The target is a thioredoxin from Streptomycetaceae: MMLFTSPTCQPCKRIKPLVLEAFPNTEVVDITAAGSLKKMNQHDVYAVPTLITESGVGYIGEAIVSNFLKENAR

The starting binder is an antibody Fv: VH: QVKLVESGGGVVQPGRSLRLSCEASGFDFRLSVMHWVRQAPGKGLEWVAVIRLNESRKYYADSVKGRFTISRDNSKNTVFMQMDSLRAEDTAVYYCHRVEFFSDEDHRYWGQGTLVTVSS VL: DIQMTQSPSTLSASVGDRVTITCRASQFIVNMLAWYQQKPGKAPKLLIYKASNLFSGVPSRFSGSGSETHFTLTISSLQPDDVATYYCQESLTYPWTFGQGTKVEIK

Predicted structure:
């Protein structure tokens, strides 16, 4: 699991602890960090928050990520 | 200050080609998703094409697929649209549209548009 | 493709009136809905994003509500500067689709 975030993203701050609670091994990627653009291009990331699953499926935005967590935390 | 300036519009005959350009400034162009949206005279807005940060990720409306090609040059802060096999129904104002989803707000900006008229 | 249907097509009201425009999506779009204002000869201008968030610099008389498939734009007290055409747009899947527009006029 990879979670793309930015420091200025309040939705990211709200969803990040929920993602890490459900999937503790999630790699958190700050889009302002060095090398982030390469990872964003590799995974076709263009918004935050974005959750990329190990199968490569992307969930974009707080509402969609939250729904994914509800469906997959059972 | 965000600026988007379209150019390359004009009057052409059906079957001919035009190339639109949109020069951008006031933001990090590499982090922008760039769209073309058109509006036929007196009509509503129609989404046409998008190019993502990953420039191999391009998507088109069915009405232009196979005829229009979107591209970008990040070194020139420019997005392009090559329009081939133009038809009368392609007559519209073409807007360059910047979308960015990396902050608390959706940053969505428009150019002032460039007119393409396709007529005999 | 997602169909976006706006109602009404034309709306005529007096200065100070409360104005409501509705937009229905043919499919579930969560909250991935924007509202734009467009004046003649000008590009569209963002008012509301993610169904209910007021974009910076937009007057507080504008508000958005709704989720899933049913959305509204409200102008709490119509002003002369609000004469324009309003569009909803979904941004869930390509192609991104617009409603047909609602023209707002002053009586």
């Amino acid at each position: 699991m990879m979670l793309f975030t930015s420091p200025t993203c309040q939705p990211c701050k709200r969803i990040k602890p929920l993602v890490l609670e459900a999937f503790p091994n999630t790699e958190v990627v700050d889009i302002t960090a060095a090398g982030s653009l390469k990872k964003m291009n590799q995974h076709d990331v263009y918004a935050v928050p974005t959750l990329i699953t190990e199968s490569g499926v992307g969930y974009i935005g707080e509402a969609i990520v939250s729904n994914f967590l509800k469906e997959n935390a059972r | 200050q965000v600026k988007l300036v379209e150019s390359g519009g004009g009057v052409v005959q059906p079957g001919r080609s035009l190339r639109l350009s949109c020069e951008a400034s006031g933001f990090d162009f590499r982090l922008s998703v760039m769209h073309w949206v058109r509006q036929a005279p007196g009509k509503g807005l129609e989404w046409v094409a998008v190019i993502r940060l990953n420039e191999s990720r391009k998507y088109y409306a069915d009405s232009v697929k196979g005829r229009f090609t979107i591209s970008r040059d990040n070194s020139k802060n420019t997005v392009f649209m090559q329009m081939d096999s133009l038809r009368a129904e392609d007559t519209a104002v073409y807007y360059c549209h910047r979308v960015e989803f990396f902050s608390d707000e959706d940053h969505r900006y428009w150019g002032q548009g460039t007119l393409v008229t396709v007529s005999s | 493709d997602i169909q976006m249907t706006q109602s009404p097509s034309t709306l005529s009201a007096s200065v100070g009136d409360r104005v409501t425009i509705t937009c229905r999506a043919s499919q579930f779009i969560v909250n991935m809905l924007a509202w734009y204002q467009q004046k003649p000869g000008k590009a569209p201008k963002l008012l509301i994003y993610k169904a209910s968030n007021l974009f910076s610099g937009v007057p507080s008389r504008f508000s958005g509500s709704g989720s899933e498939t049913h959305f509204t734009l409200t102008i709490s007290s119509l002003q002369p500067d609000d004469v324009a055409t309003y569009y909803c747009q979904e941004s869930l899947t390509y192609p991104w689709t617009f409603g047909q527009g609602t023209k707002v006029e002053i009586k």

The site combines target loops around Thr8, Ile31 and Asp44 to Val48 with helical residues including Met40, Asn41, Ala63 and Ile64. Heavy-chain CDR-H2 faces target Asp44 and Tyr46, while CDR-H3 lies along target Ala47 and Val48. Numbering runs sequentially along each chain, without an antibody scheme. Nothing here is measured in a lab: the structures are predicted, and each outcome is judged by a computed interface score.

## Round 1: light-chain 94

What happens on changing light-chain Tyr94 to Arg? Predicted binding stays about level, so the parent sequence, the best design so far, is kept. This CDR-L3 tyrosine only grazes target Tyr46, and arginine makes no lasting contact. The ring appears to contribute little.

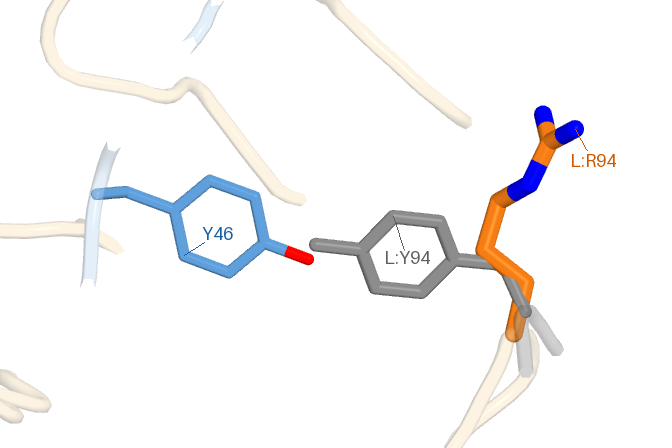
Light-chain Tyr94 to Arg is shown near target Tyr46, with the old side chain gray, the new one orange and the target blue. Throughout, dashed lines are the polar contacts of just the one model drawn; the discussion ignores those that don't recur across predictions.

## Round 2: light-chain 31

How does the design respond to light-chain Asn31 to Leu? Predicted affinity falls sharply, and the replacement is dropped. The CDR-L1 asparagine merely brushes target Ala63, yet the leucine variant cannot be placed reliably on the target. So faint a contact does not explain so large a loss.

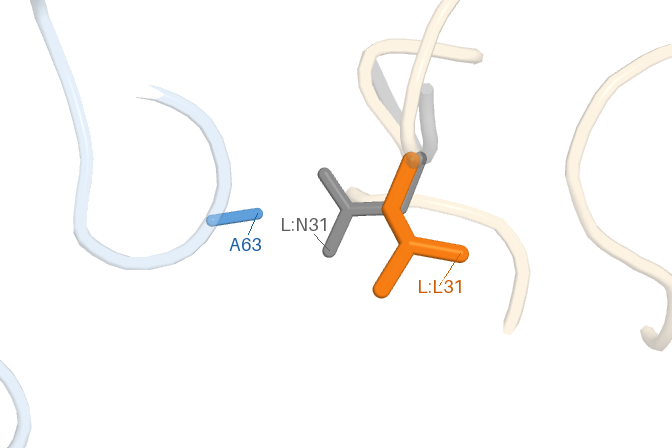
Light-chain Asn31 to Leu appears beside target Ala63.

## Round 3: heavy-chain 30, 54 and 102

What comes of combining heavy-chain Arg30 to Phe, Asn54 to Leu and Phe102 to Val? The result is a large predicted loss, and none is kept. In the parent sequence, Arg30 skims target Leu37 and Asn54 hydrogen-bonds to the backbone of target Asn41. Phe102 nestles against target Ile31, Met40, Tyr46, Ala47 and Val48.

Leucine cannot make a side-chain hydrogen bond, and valine may be too short for that largely hydrophobic patch. With no dependable structure for the variant, either explanation remains an inference.

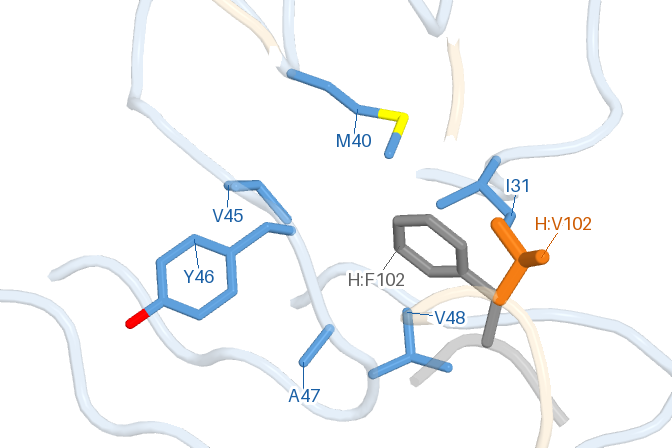
Heavy-chain Phe102 to Val is overlaid on the earlier pose among target Ile31, Met40 and Val45 to Val48.

## Round 4: heavy-chain 52 and 57

Which way does the prediction move with heavy-chain Arg52 to Ile and Arg57 to Tyr? Predicted binding is much weaker, so both arginines stay. Each forms a salt bridge with target Asp44, and Arg52 also rests against target Tyr46 and hydrogen-bonds to it. The variant yields no convincing complex, plausibly because the acidic residue loses both positive partners.

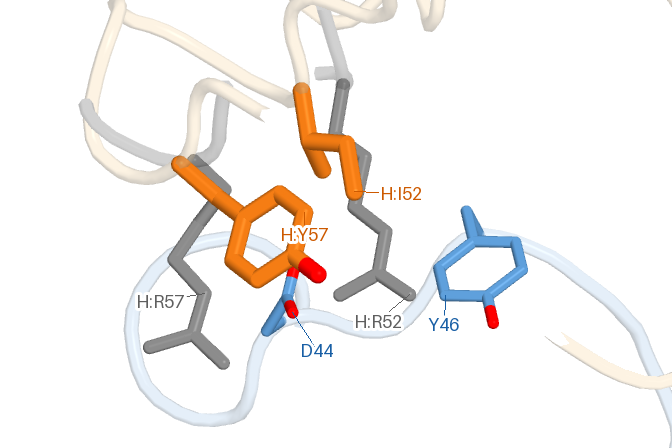
Heavy-chain Arg52 to Ile and Arg57 to Tyr are laid onto the earlier pose near target Asp44 and Tyr46.

## Round 5: heavy-chain 57 and 101

What if heavy-chain Arg57 to Tyr comes with heavy-chain Phe101 to Leu? This is a far poorer predicted binder, and it is set aside. Its placement is uncertain, but tyrosine cannot reproduce the salt bridge to target Asp44. Phe101 leans on target Ala47 and shares a backbone hydrogen bond with target Val48. Leucine could keep such a bond, which makes the lost charge the likelier cause, though it is not isolated.

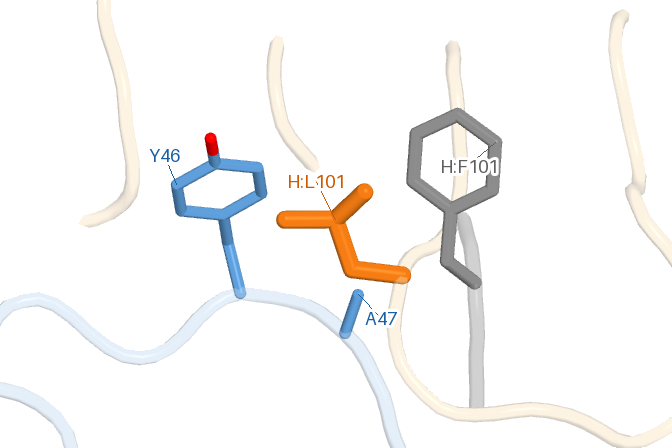
Heavy-chain Phe101 to Leu is superimposed on the earlier pose beside target Tyr46 and Ala47.

## Round 6: light-chain 94

How does light-chain Tyr94 to Ile fare? Predicted affinity is essentially unchanged, and the parent sequence stands. Like arginine, isoleucine gives up the faint contact with target Tyr46. Similar results from a charged and a hydrophobic side chain suggest that the target asks little of this position.

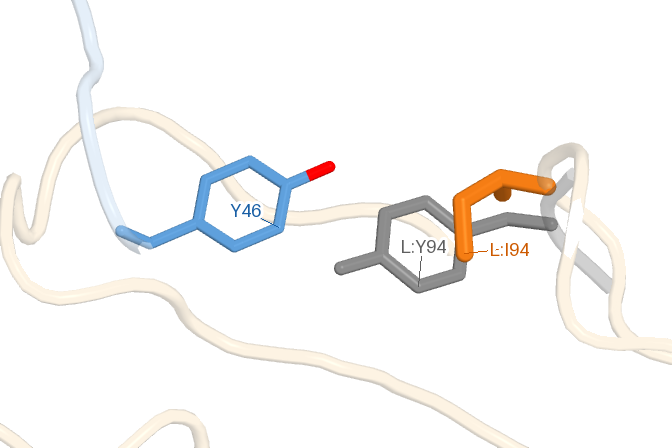
Light-chain Tyr94 to Ile is drawn with target Tyr46.

## Round 7: heavy-chain 30, light-chain 30 and 94

What is the joint effect of heavy-chain Arg30 to Lys, light-chain Val30 to Leu and light-chain Tyr94 to Phe? Predicted binding is weaker, and all are discarded. The original residues lightly touch the target: Arg30 at Leu37, Val30 at Ala63 and Ile64, and Tyr94 at Tyr46. Although each replacement is conservative, the variant has no trustworthy bound structure, and these contacts do not reveal why.

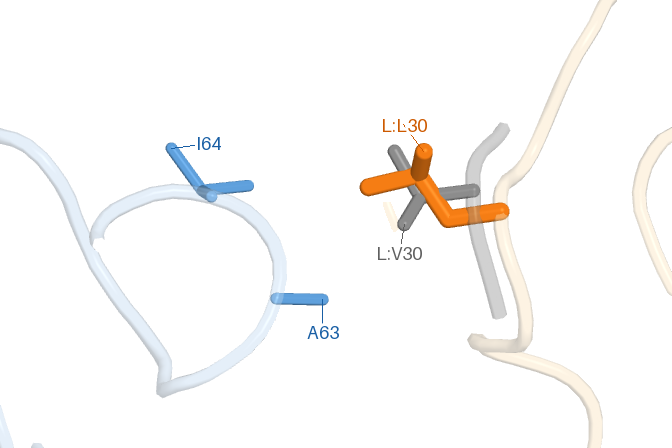
Light-chain Val30 to Leu is shown by target Ala63 and Ile64.

## Round 8: heavy-chain 33, 52 and 102

Where do heavy-chain Val33 to Phe, Arg52 to Lys and Phe102 to Arg take the design? It becomes markedly inferior by the score, so the parent sequence remains. All three original side chains press against target Tyr46, and the variant has no clear docking position. Phenylalanine may crowd the tyrosine, lysine may lose arginine's bonding geometry, and the new arginine would bring charge to a hydrophobic patch. Their effects cannot be separated here.

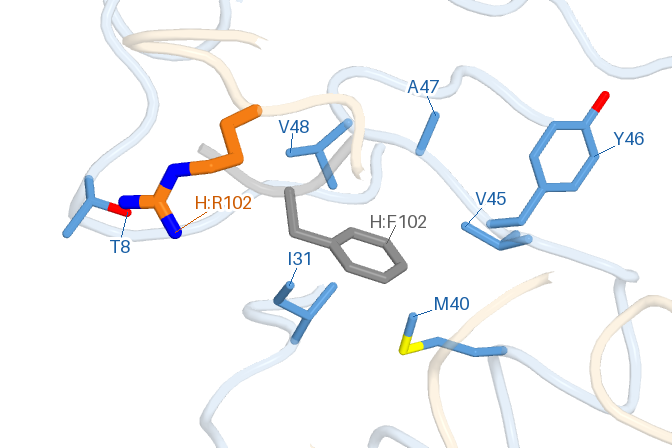
Heavy-chain Phe102 to Arg is overlaid on the earlier pose amid target Thr8, Ile31, Met40 and Val45 to Val48.

## Round 9: heavy-chain 31

What follows from heavy-chain Leu31 to Ile? There is no clear predicted gain or loss, and leucine stays. The CDR-H1 leucine sits against target Met40, whereas isoleucine just reaches target Leu37. Heavy-chain Leu53 takes up contact with target Met40, which may compensate.

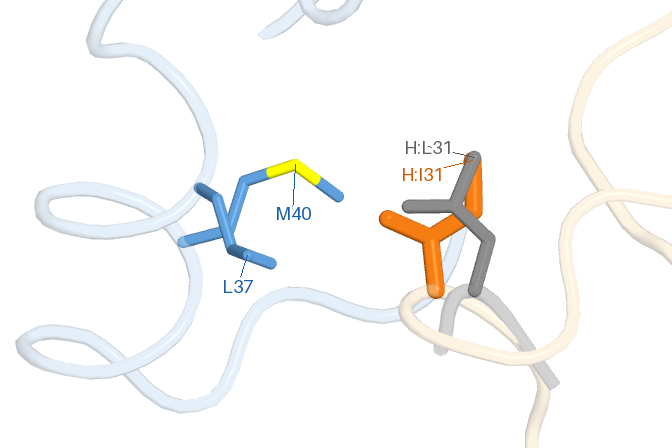
Heavy-chain Leu31 to Ile appears with target Leu37 and Met40.

## Round 10: heavy-chain 31, 101 and 104

And if the heavy-chain replacements are Leu31 to Ile, Phe101 to His and Asp104 to Ser? Predicted binding holds about steady, and none is adopted. Contact with target Met40 again passes from heavy-chain 31 to Leu53. Histidine keeps phenylalanine's contacts with target Ala47 and Val48. Serine, like aspartate, touches target Gln10 and bonds to its backbone.

Serine and the heavy-chain Phe102 backbone also gain hydrogen bonds to target Thr8, while heavy-chain Asn54 loses its bond to target Asn41. These shifts may offset one another.

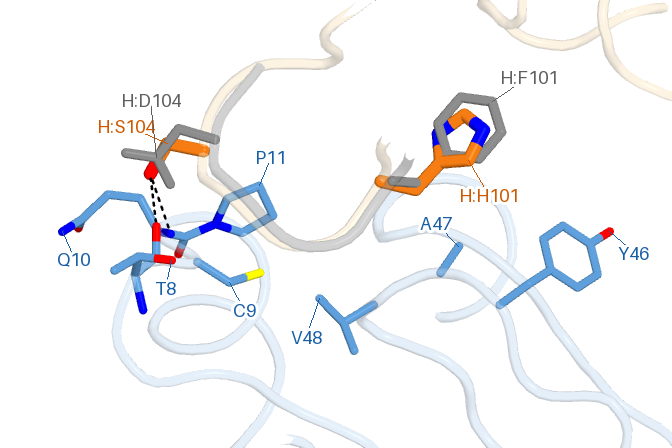
Heavy-chain Asp104 to Ser and Phe101 to His are shown with target Thr8 to Pro11 and Tyr46 to Val48.

## Round 11: heavy-chain 102 and 104

What do heavy-chain Phe102 to Leu and Asp104 to Gly do together? Predicted affinity rises, and both enter the parent sequence. Leucine retains packing with target Ile31, Met40, Tyr46 and Ala47, but loses the target Val48 contact and a backbone hydrogen bond to target Ser6. Glycine gives up target Gln10 and lightly meets Cys9, Pro11 and Val48. Meanwhile, heavy-chain Phe101 gains contact with target Tyr46.

A slimmer, more flexible CDR-H3 may settle more easily into the site, though neither replacement can be credited alone.

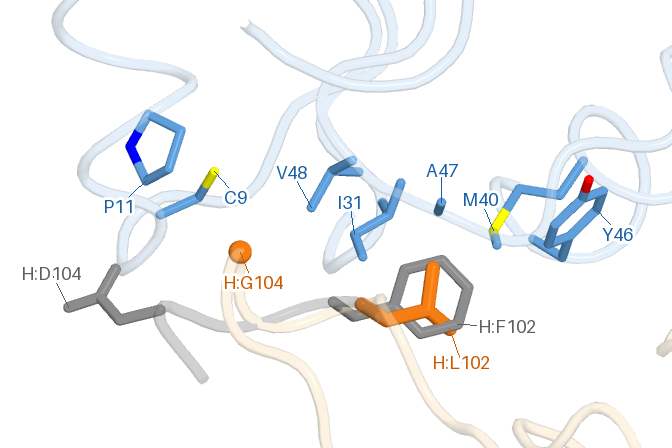
Heavy-chain Phe102 to Leu and Asp104 to Gly appear among target Cys9, Pro11, Ile31, Met40 and Tyr46 to Val48.

## Round 12: heavy-chain 52

How does heavy-chain Arg52 to Lys perform alone? It brings a large predicted loss and is rejected. Lysine keeps the charge, yet no reliable complex emerges. Arginine's longer reach and flat guanidinium group probably let it pair with target Asp44 while also packing and hydrogen-bonding with target Tyr46. Charge alone seems insufficient.

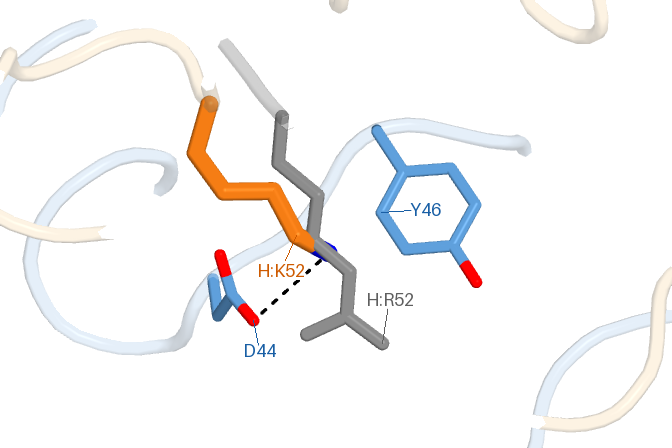
Heavy-chain Arg52 to Lys is drawn beside target Asp44 and Tyr46.

## Round 13: heavy-chain 104

What is the effect of heavy-chain Gly104 to Phe? Predicted binding is far weaker, so glycine remains. Glycine lies just within reach of target Cys9, Pro11 and Val48, while the variant's position is unresolved. A bulky ring may not fit there, or the loop may lose a shape that glycine allows.

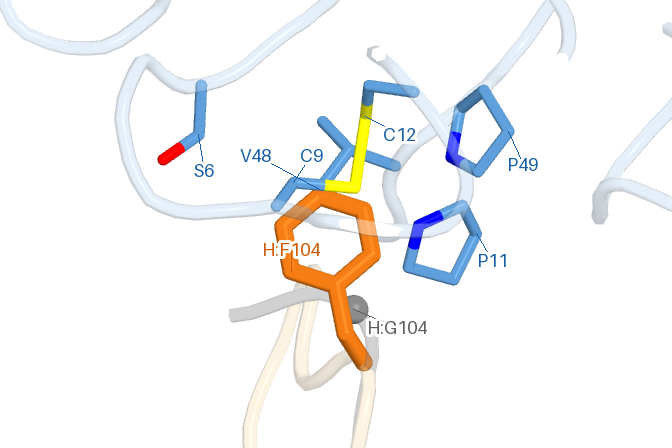
Heavy-chain Gly104 to Phe is laid onto the earlier pose near target Ser6, Cys9, Pro11, Cys12, Val48 and Pro49.

## Round 14: heavy-chain 31 and 52

How do heavy-chain Leu31 to Glu and Arg52 to Tyr compare with the parent sequence? Predicted affinity falls steeply, and neither is retained. Leu31 now only brushes target Leu37, so glutamate would put charge near a hydrophobic residue. Tyrosine would remove a salt bridge to target Asp44. The variant gives no credible structure, but the lysine result suggests that losing Arg52 could be enough.

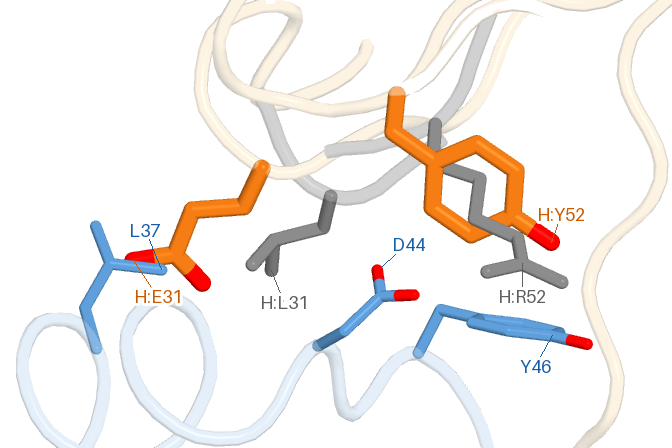
Heavy-chain Arg52 to Tyr and Leu31 to Glu are superimposed on the earlier pose with target Leu37, Asp44 and Tyr46.

## Round 15: heavy-chain 101

What does heavy-chain Phe101 to Met produce? It gives a better predicted binder, which becomes the parent sequence. Both side chains lie against target Tyr46 and Ala47, and the backbone bond to target Val48 persists. The unchanged contacts do not explain the gain, although a flexible side chain may follow this surface more closely than a ring.

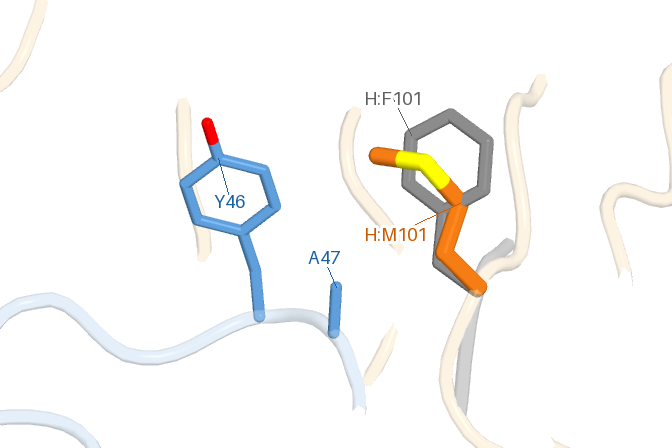
Heavy-chain Phe101 to Met is shown against target Tyr46 and Ala47.

## Round 16: heavy-chain 104, light-chain 32 and 94

What happens with heavy-chain Gly104 to Asp, light-chain Met32 to Gln and light-chain Tyr94 to Pro? The variant is greatly inferior by the score and goes no further. Aspartate regains its packing and hydrogen bond with target Gln10. Glutamine loses methionine's slight contact with target Ile64, proline still grazes target Tyr46, and heavy-chain Asn54 no longer bonds to target Asn41.

Stiffer loops or added polarity beside target Ile64 could be responsible. Restoring a hydrogen bond does not guarantee a predicted gain.

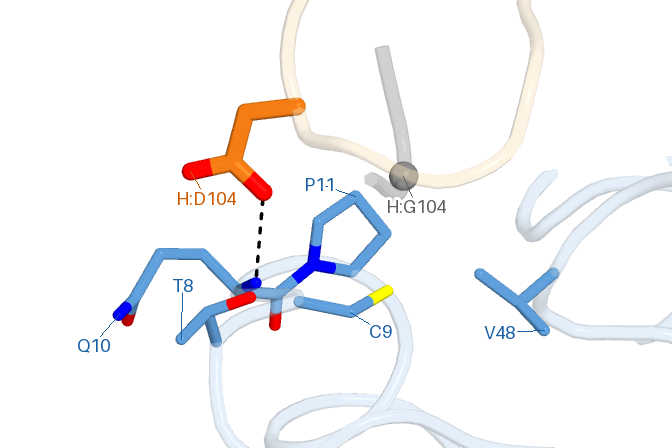
Heavy-chain Gly104 to Asp appears by target Thr8 to Pro11 and Val48.

## Round 17: heavy-chain 30, 52 and 104

What results from heavy-chain Arg30 to Gln, Arg52 to Lys and Gly104 to Leu? Predicted binding is much weaker, leaving the parent sequence in place. The variant cannot be docked with confidence. Arg30 has only a glancing contact with target Leu37 to lose, and leucine may crowd the space near target Pro11. Lysine at heavy-chain 52 already causes a large predicted loss alone, so little can be concluded about its companions.

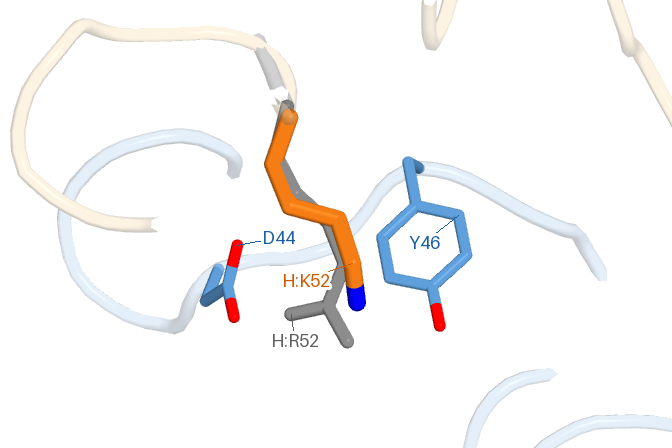
Heavy-chain Arg52 to Lys is overlaid on the earlier pose next to target Asp44 and Tyr46.

## Round 18: heavy-chain 100 and 101, light-chain 96

How does the design fare with heavy-chain Glu100 to Phe, heavy-chain Met101 to Leu and light-chain Trp96 to Tyr? Predicted binding is stronger, and all three are carried forward. Neither residue at heavy-chain 100 touches the target consistently. Leucine preserves methionine's packing against target Tyr46 and Ala47 and the backbone bond to target Val48. The new tyrosine just reaches target Tyr46, whereas tryptophan has no stable contact.

These small differences do not identify a cause, and better support between the binder's loops is only a possibility. Leucine's acceptance here adds to the suspicion that heavy-chain Arg57 to Tyr drives the predicted loss in round 5.

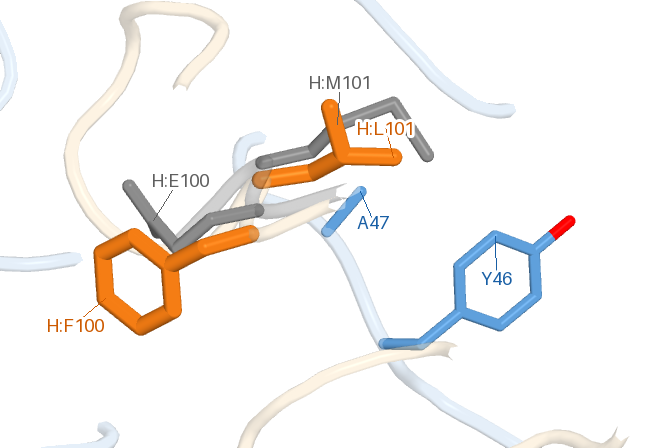
Heavy-chain Met101 to Leu and Glu100 to Phe are drawn with target Tyr46 and Ala47.

## What the predictions favor

The best design overall comes from round 18: VH: QVKLVESGGGVVQPGRSLRLSCEASGFDFRLSVMHWVRQAPGKGLEWVAVIRLNESRKYYADSVKGRFTISRDNSKNTVFMQMDSLRAEDTAVYYCHRVFLLSGEDHRYWGQGTLVTVSS VL: DIQMTQSPSTLSASVGDRVTITCRASQFIVNMLAWYQQKPGKAPKLLIYKASNLFSGVPSRFSGSGSETHFTLTISSLQPDDVATYYCQESLTYPYTFGQGTKVEIK

It carries heavy-chain Glu100 to Phe, Phe101 to Leu, Phe102 to Leu and Asp104 to Gly, plus light-chain Trp96 to Tyr. It is a far better predicted binder than the start, and its interface is modelled with confidence.

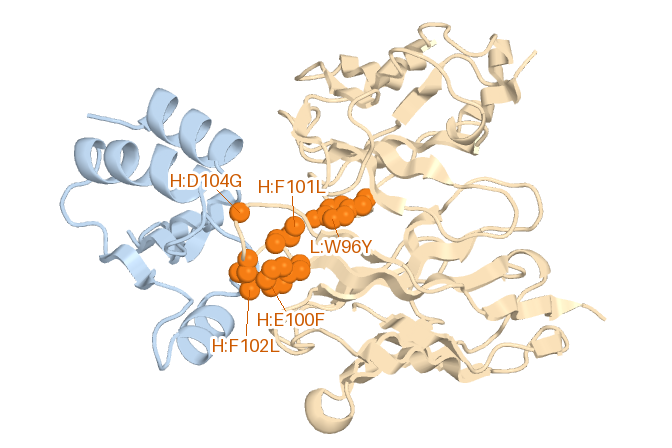
The whole final complex shows the target in pale blue, the binder in pale orange and the side chains that differ from the start as orange spheres.

The predictions favor a binder that surrounds target Tyr46 and offers positive charge to target Asp44. Heavy-chain Arg52 does both, and even lysine is a poor substitute. Heavy-chain Arg57 shares the charge pairing, while heavy-chain Val33 and Leu53 supply hydrophobic packing around the tyrosine. Heavy-chain Asn54 provides a polar side chain for the backbone of target Asn41.

In CDR-H3, the favored pattern is a medium-sized hydrophobic residue at 101, methionine or leucine, with its backbone bonded to target Val48. Leucine at heavy-chain 102 covers the patch around target Ile31 and Met40, and is favored jointly with glycine at heavy-chain 104. Hydrophobic light-chain Val30 and Met32 complete the final interface against target Ile64, with the valine also meeting target Ala63.

The predictions argue against replacing heavy-chain Arg52, putting a bulky ring at heavy-chain 104 or changing light-chain Asn31 to Leu. Combined replacements also cast doubt on removing heavy-chain Arg57 and on valine or arginine at heavy-chain 102. Light-chain 94 tolerates arginine or isoleucine, and heavy-chain 31 tolerates isoleucine, but none of these brings a predicted gain.